# Fitting a nanobody to an archaeal nascent polypeptide-associated complex protein

A leucine at the end of a helix stands out on this target, an archaeal nascent polypeptide-associated complex protein: the starting nanobody touches both its side chain and its backbone. The site continues along that helix and across neighboring strands and loops. Every structure and outcome here is computed, with no binding measured.

Target sequence: MIPGMGRGLNPRQLKMLMKRLGIEVEELEGVKRVIIVKEDCELYVEDPSVTIMRTPEGETIQVAGKLKEMPLGSREDAEKEGKREGGVEVPEEDIQLVMDQTGVSRERAIEALKATSGSPAEAILKIMEEG

Starting nanobody: ELQLVESGGGLVQAGGSLTVSCAASGRPLSTYNVGWSRQAPGKERELVAVILPDGIINYADTVKGRFTISRDNAKNTLYLQMNSLKPEDTAMYYCAAFTGPPKITSYWGQGTQVTVSG

Here is the predicted structure of the unmutated complex.
Amino acid sequence: MIPGMGRGLNPRQLKMLMKRLGIEVEELEGVKRVIIVKEDCELYVEDPSVTIMRTPEGETIQVAGKLKEMPLGSREDAEKEGKREGGVEVPEEDIQLVMDQTGVSRERAIEALKATSGSPAEAILKIMEEG
Amino acid sequence: ELQLVESGGGLVQAGGSLTVSCAASGRPLSTYNVGWSRQAPGKERELVAVILPDGIINYADTVKGRFTISRDNAKNTLYLQMNSLKPEDTAMYYCAAFTGPPKITSYWGQGTQVTVSG
């Protein structure tokens, strides 16, 4: 290998060669996250570096960063109890809080919490508005 | 480390055909944007064909319809089939692999000479 040949050109030179071939290379700025939703999980890349290569025939998106895997609905308000049967788990403390503040049944409190993405304050307001 | 070795160059008559190959080692080509470039004496290097990871292929207008790029991921080898060769196709042909983010980097082989007479 001739010195320098195996490492190639600097990024600016390479982008110029690509552009002459008809490939536009765009580095996206300000991307906070990339989410890939699969049938059984979600993949997340926080603070990624993202490049789009555009050609007359299509686009390719390339993402660099730490890839993390999380189950679908795995945010704190969507825990294990909701894995196959509803996706949203509501903590007993929140259910009891809604029941205490509104006087509704456990089932009604659970329903309101699920409708408000697990927020007790919003669930209480929702129940009060329904009267 | 990715290493690229070209082969298959030679002397061919105008109107003829030639296939050049690029054997890769150290890392799979399937993870790179891959392509061929050429540089004729006294001219700037140019990319003639590129395959993106999703299979999109782009050719320079000067070779479109005459050249075919292909990749065999199982053999970790890149090919350029060149038909209807012209004297202006005479050049050193280089195999290339490029990364995207976070920093665009390229790897190049030593080249293989293609000479078209006539």
């Amino acid at each position: 290998m001739i010195p320098g040949m195996g490492r190639g050109l600097n990024p600016r030179q390479l982008k110029m060669l690509m552009k002459r071939l008809g490939i536009e290379v765009e580095e996206l700025e300000g991307v906070k996250r990339v989410i890939i939703v699969k049938e059984d999980c979600e993949l997340y890349v926080e603070d990624p570096s993202v490049t789009i290569m555009r050609t007359p025939e299509g686009e390719t998106i390339q993402v660099a960063g730490k890839l993390k895997e999380m189950p679908l609905g795995s945010r704190e308000d969507a825990e294990k109890e909701g894995k196959r049967e509803g996706g949203v788990e509501v903590p007993e403390e929140d259910i009891q809080l809604v029941m205490d503040q509104t006087g509704v049944s456990r089932e009604r409190a659970i329903e309101a919490l699920k409708a408000t993405s697990g927020s007790p304050a919003e669930a209480i307001l929702k129940i009060m508005e329904e009267g | 480390e990715l290493q690229l070795v070209e082969s298959g160059g030679g002397l061919v008559q105008a109107g003829g055909s030639l296939t050049v190959s690029c054997a890769a080692s150290g890392r799979p080509l399937s993870t790179y944007n891959v392509g061929w470039s050429r540089q004729a004496p006294g001219k700037e290097r140019e990319l003639v064909a590129v395959i993106l990871p999703d299979g999109i292929i782009n050719y320079a207008d000067t070779v479109k319809g005459r050249f075919t790029i292909s990749r065999d991921n199982a053999k970790n080898t890149l090919y350029l089939q060149m038909n209807s060769l012209k004297p202006e196709d005479t050049a050193m042909y280089y195999c290339a692999a490029f990364t995207g983010p976070p920093k665009i980097t390229s790897y190049w082989g030593q080249g293989t000479q293609v000479t078209v007479s006539g």

Numbering is sequential along each chain, without an antibody scheme. Each round changes the binder and is compared with the parent sequence, the best design so far.

## Asparagine 58 to arginine

In CDR2, Asn58 hydrogen-bonds to the backbone of that leucine, target Leu21, and rests against target Ile23. How does arginine look for binding?

Promising: predicted binding improves, and the change is carried forward. Arg58 keeps both contacts, adds packing against target Leu21 and Pro56, and forms a salt bridge with target Glu57. Its long stem probably covers the nonpolar surface while delivering a positive charge to the acid.

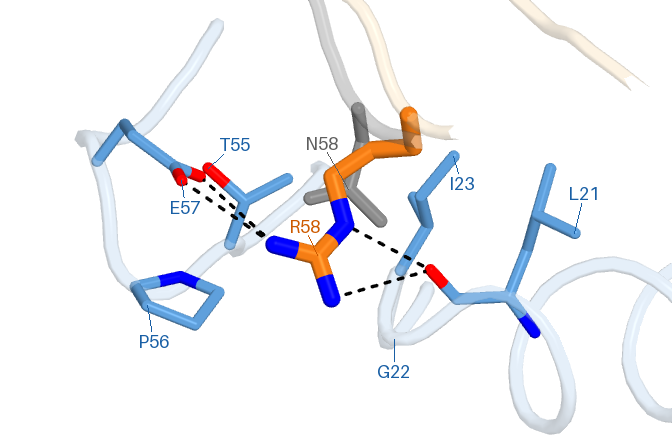
Asparagine 58 to arginine, with the old side chain gray, the new one orange, and target residues including Leu21 and Glu57 blue. In every panel, a dashed line is a polar contact in that particular model; the text counts only contacts that most of the models share.

## Tyrosine 59 to tryptophan and isoleucine 104 to threonine

Tyr59 only grazes target Leu21. In CDR3, Ile104 lies against target Pro11, Leu14, Lys15, Met18 and Val25, with a backbone hydrogen bond to Glu27. Does this pair make the binder stickier?

No, it is predicted to be less sticky. Trp59 remains peripheral, while Thr104 retains only target Pro11. Lost hydrophobic packing is the likely cause, though neither change is tested alone.

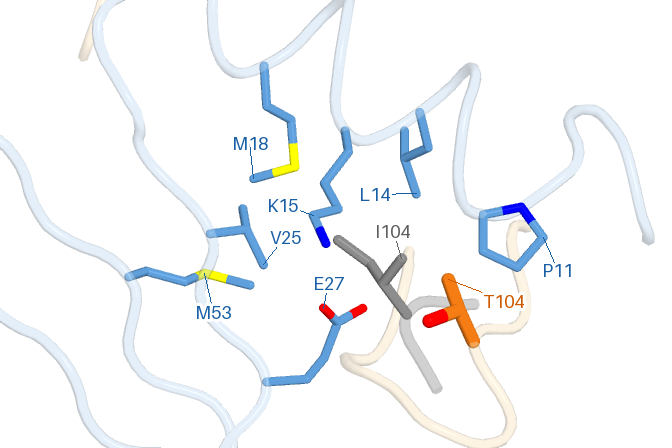
Isoleucine 104 to threonine, near target Pro11, Leu14 and Met18.

## Arginine 58 to isoleucine and proline 102 to glutamine

Arg58 spans target Leu21 and Glu57, while Pro102 in CDR3 brushes target Glu27 and Ser49. Where does this variant belong: stronger binder, weaker binder, or no change?

A much weaker binder, by prediction. No reliable binding arrangement emerges, so there are no new contacts to interpret. Losing the salt bridge may matter, but so may losing proline's rigidity.

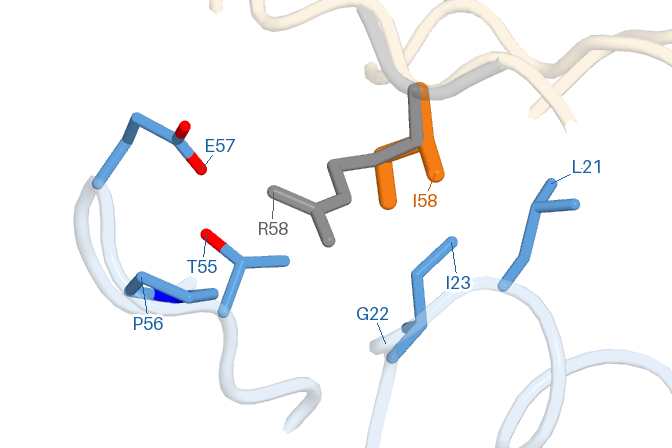
Arginine 58 to isoleucine, laid onto the parent's pose beside target Leu21 and Glu57.

## Arginine 58 to leucine

Besides its polar contacts, Arg58 leans on target Leu21, Ile23 and Pro56. Is leucine here a gain or a loss for binding?

Seemingly a large loss, in the model. The binder can no longer be placed with confidence. This single change suggests that nonpolar packing cannot replace arginine's charged tip.

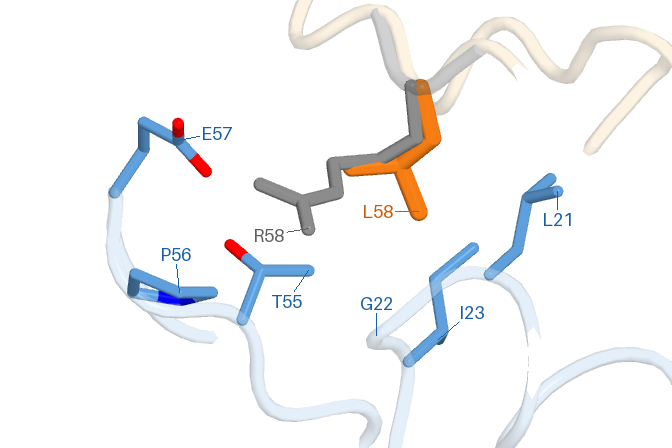
Arginine 58 to leucine, overlaid on the parent's pose near target Ile23 and Glu57.

## Arginine 58 to lysine

Arg58 pairs with target Glu57 and hydrogen-bonds to the target's Leu21 backbone. Is lysine likely to make the binder stickier?

No, predicted binding is about unchanged, and arginine stays. Lys58 keeps the salt bridge and packing against target Leu21 and Ile23, but loses the hydrogen bond and the Pro56 contact. A positive charge on a long stem therefore seems to be the important feature.

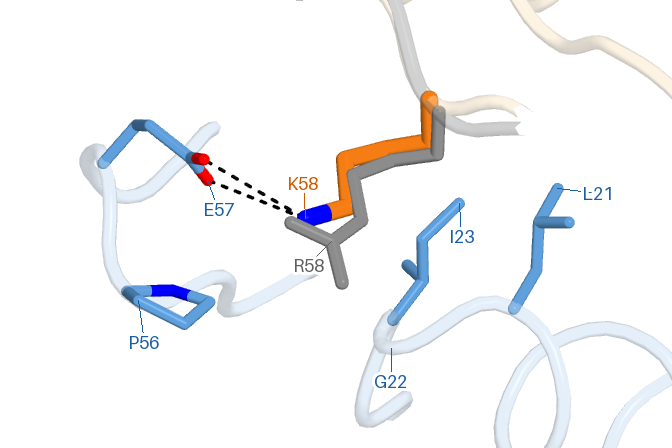
Arginine 58 to lysine, with target Leu21, Ile23 and Glu57.

## Threonine 31 to asparagine

Thr31, in CDR1, makes no lasting contact with the target. How does asparagine look for binding?

Unremarkable, with modelled binding about the same, so the parent sequence stands. Asn31 finds no steady partner either, which probably explains why this polar swap matters little.

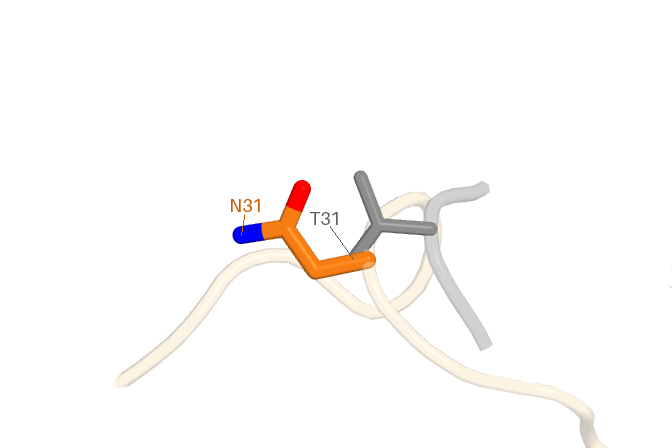
Threonine 31 to asparagine, with no target residue near enough to draw.

## Isoleucine 56 to histidine

Ile56, in CDR2, sits against Glu57 and Gly58 at a turn in the target. Does histidine make this binder stickier?

No, it is computed to be about equally sticky and is not kept. His56 touches only target Glu57, and binder Arg58 loses target Pro56. These small packing contacts appear dispensable.

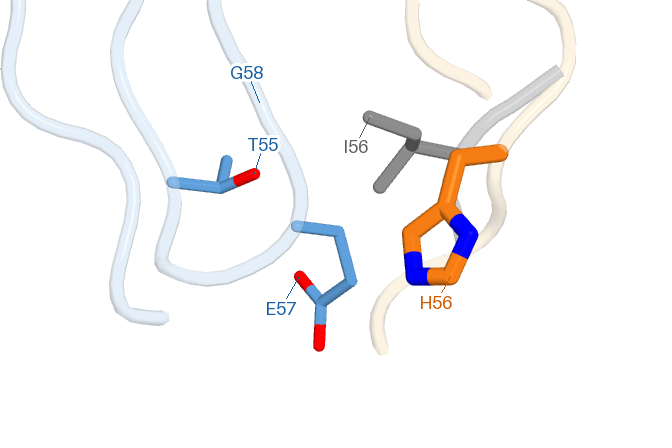
Isoleucine 56 to histidine, beside target Thr55, Glu57 and Gly58.

## Arginine 58 to phenylalanine

Arg58 lies across target Leu21 and Ile23 and reaches Glu57. Does phenylalanine count as stronger, weaker, or no change?

Far weaker, as predicted here, with no dependable bound structure. An aromatic ring offers packing surface but no salt bridge, so it probably shares leucine's shortcoming.

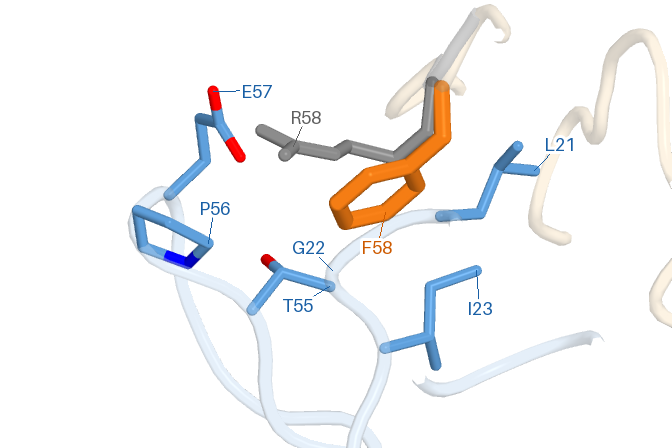
Arginine 58 to phenylalanine, placed on the parent's pose near target Leu21 and Glu57.

## Arginine 58 to tryptophan

Arg58 donates a hydrogen bond to target Leu21 alongside its salt bridge. Would tryptophan be a gain or a loss?

Seemingly a heavy loss in predicted binding. The model settles on no convincing complex. Tryptophan can also donate a hydrogen bond, but its rigid, neutral ring is apparently no substitute for a flexible cation.

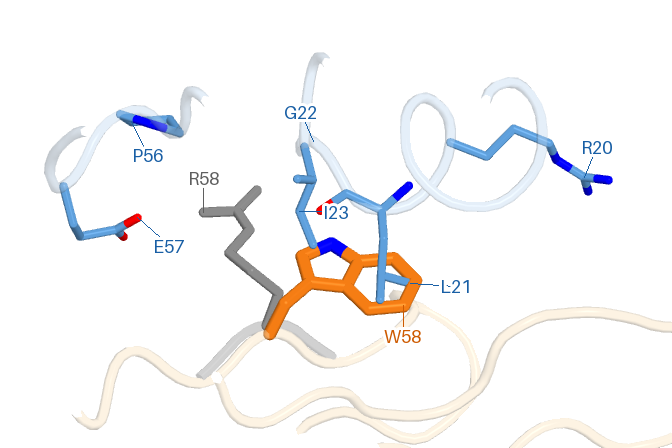
Arginine 58 to tryptophan, laid onto the parent's pose by target Arg20, Leu21 and Glu57.

## Leucine 52 to tryptophan and arginine 58 to tryptophan

Leu52, in CDR2, lightly touches target Ile23, Met53, Thr55 and Thr60, while Arg58 holds target Leu21 and Glu57. Are two tryptophans likely to make the binder stickier?

No, it is expected to be far less sticky, and its placement is uncertain. Trp58 alone already causes such a drop, so this round shows only that Trp52 does not rescue it.

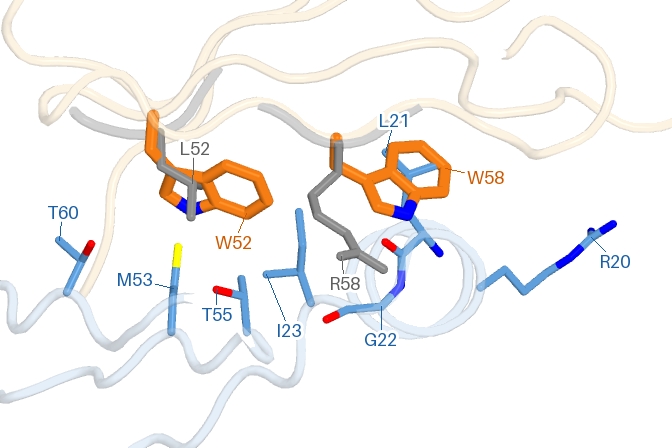
Leucine 52 and arginine 58 to tryptophan, overlaid on the parent's pose near target Leu21, Ile23 and Met53.

## Phenylalanine 98 to tryptophan

Phe98, in CDR3, presses against Leu14 and Met18 of the target helix. How does tryptophan look for binding?

Poor; predicted binding deteriorates. Trp98 meets the same two residues, but contacts elsewhere rearrange: binder Ser106 gains a hydrogen bond to target Leu9, while binder Val50, Ile56 and Pro101 each lose some packing. The larger ring may disturb the fit across the site.

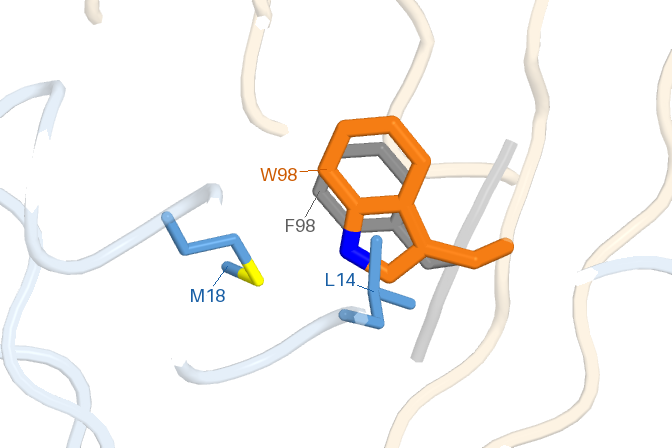
Phenylalanine 98 to tryptophan, with target Leu14 and Met18.

## Asparagine 33 to aspartate and tyrosine 59 to phenylalanine

Asn33, in CDR1, rests on target Met53, and Tyr59 skims target Leu21. Do these changes make the binder stickier?

No, about equally sticky in the prediction, and neither is retained. Both new residues keep the old contacts. The added charge and missing hydroxyl seem to matter little when the shapes stay so similar.

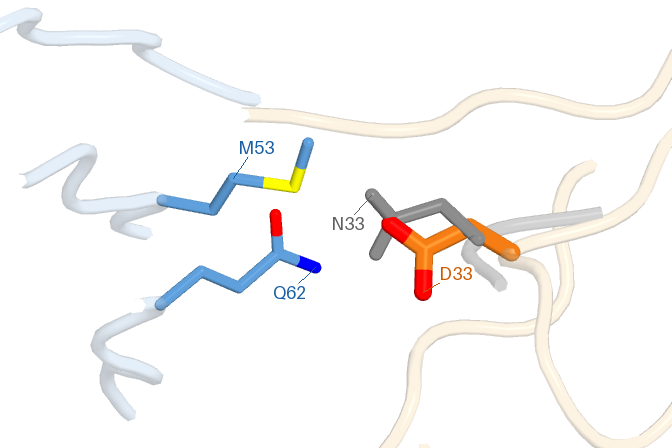
Asparagine 33 to aspartate, near target Met53 and Gln62.

## Aspartate 54 to serine and proline 101 to threonine

Asp54, in CDR2, hydrogen-bonds to target Thr60. Pro101, in CDR3, covers target strand residues Ser49, Thr51, Gln62, Val63 and Ala64. Which bin fits: stronger binder, weaker binder, or no change?

A stronger predicted binder, and both changes enter the parent sequence. Ser54 preserves the hydrogen bond, and Thr101 contacts target Ser49, Val50 and Gln62. Binder Pro102 gains a backbone hydrogen bond to target Ser49, although binder Ile104 loses several contacts. Removing the ring at 101 may let CDR3 settle along the strand, but the credit cannot be divided between the changes.

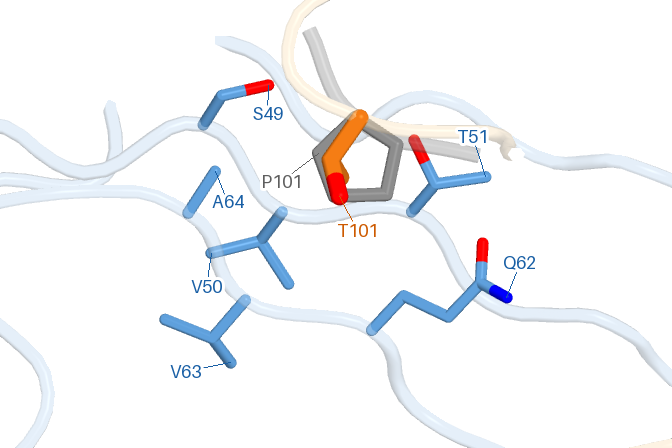
Proline 101 to threonine, beside target Ser49, Val50 and Gln62.

## Proline 53 to leucine

Binder Pro53, in CDR2, scarcely reaches target Thr60 and Gln62. Is leucine a gain or a loss?

Seemingly a gain in computed binding, and it is carried forward. Leu53 lies against target Gln62, which also regains a hydrogen bond with binder Asn33. Binder Leu52 now fits against target Met53 and Thr60. Longer reach and a freer backbone plausibly help CDR2 close onto the strands.

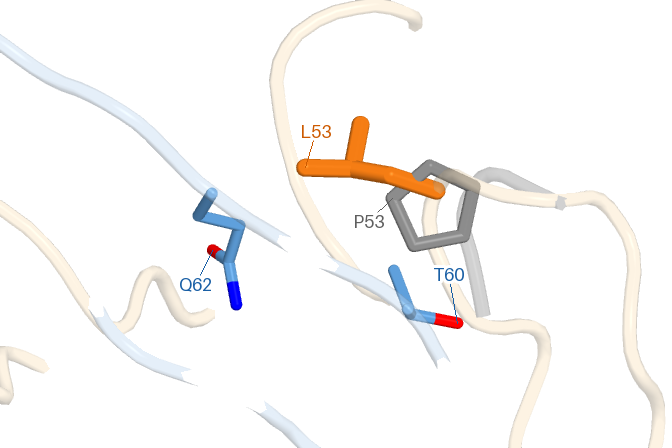
Proline 53 to leucine, with target Thr60 and Gln62.

## Leucine 52 to phenylalanine and arginine 58 to glycine

Leu52 nestles among target Ile23, Met53 and Thr60, while Arg58 engages target Leu21, Ile23, Thr55, Pro56 and Glu57. Is this pair likely to make the binder stickier?

No, it is predicted to be much less sticky. The binder shifts, with Phe52 meeting target Leu14, Met18, Ile23 and Met53, and Gly58 only grazing target Leu17 and Leu21. The salt bridge to target Glu57 disappears, as does one between binder Glu44 and target Arg20. Removing arginine is the likelier cause, though Phe52 is never tested alone.

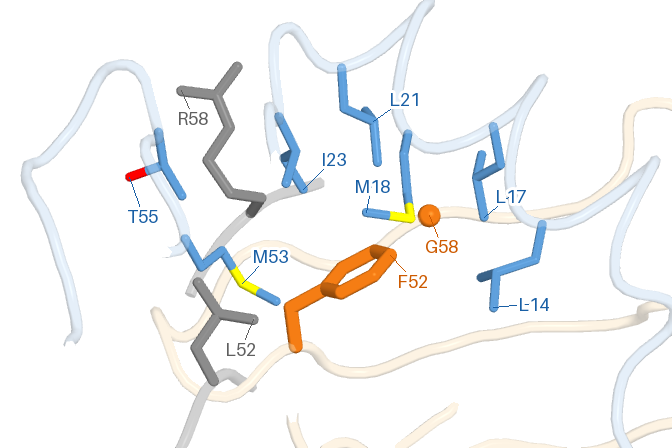
Leucine 52 to phenylalanine and arginine 58 to glycine, near target Met18, Leu21, Ile23 and Met53.

## What the target wants

The best design combines asparagine 58 to arginine, aspartate 54 to serine, proline 101 to threonine and proline 53 to leucine. Its predicted binding is far better than the starting design's, and its interface is modelled with confidence.

Final sequence: ELQLVESGGGLVQAGGSLTVSCAASGRPLSTYNVGWSRQAPGKERELVAVILLSGIIRYADTVKGRFTISRDNAKNTLYLQMNSLKPEDTAMYYCAAFTGTPKITSYWGQGTQVTVSG

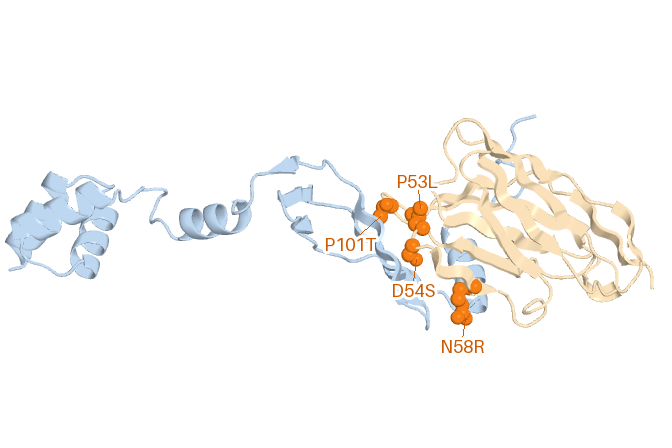
The whole final complex, with the target pale blue, the binder pale orange, and side chains that differ from the start as orange spheres.

The predictions favor, most clearly, a long, positively charged side chain at binder position 58 that crosses target Leu21 and Ile23 and pairs with Glu57. Arginine and lysine serve about equally.

Along the target helix, they favor hydrophobic binder residues: Leu47, Val50, Phe98 and probably Ile104, with Glu44 pairing with target Arg20. Against the strands, the preferred binder has leucines at 52 and 53, plus the small polar Ser54 and Thr101, which are supported only as a pair. Positions 31, 33, 56 and 59 each tolerate a substitution without predicted benefit.

The predictions argue against hydrophobic or aromatic residues at 58 and tryptophan at 98. Glycine at 58 and threonine at 104 also look unfavorable, on the less certain evidence of paired changes.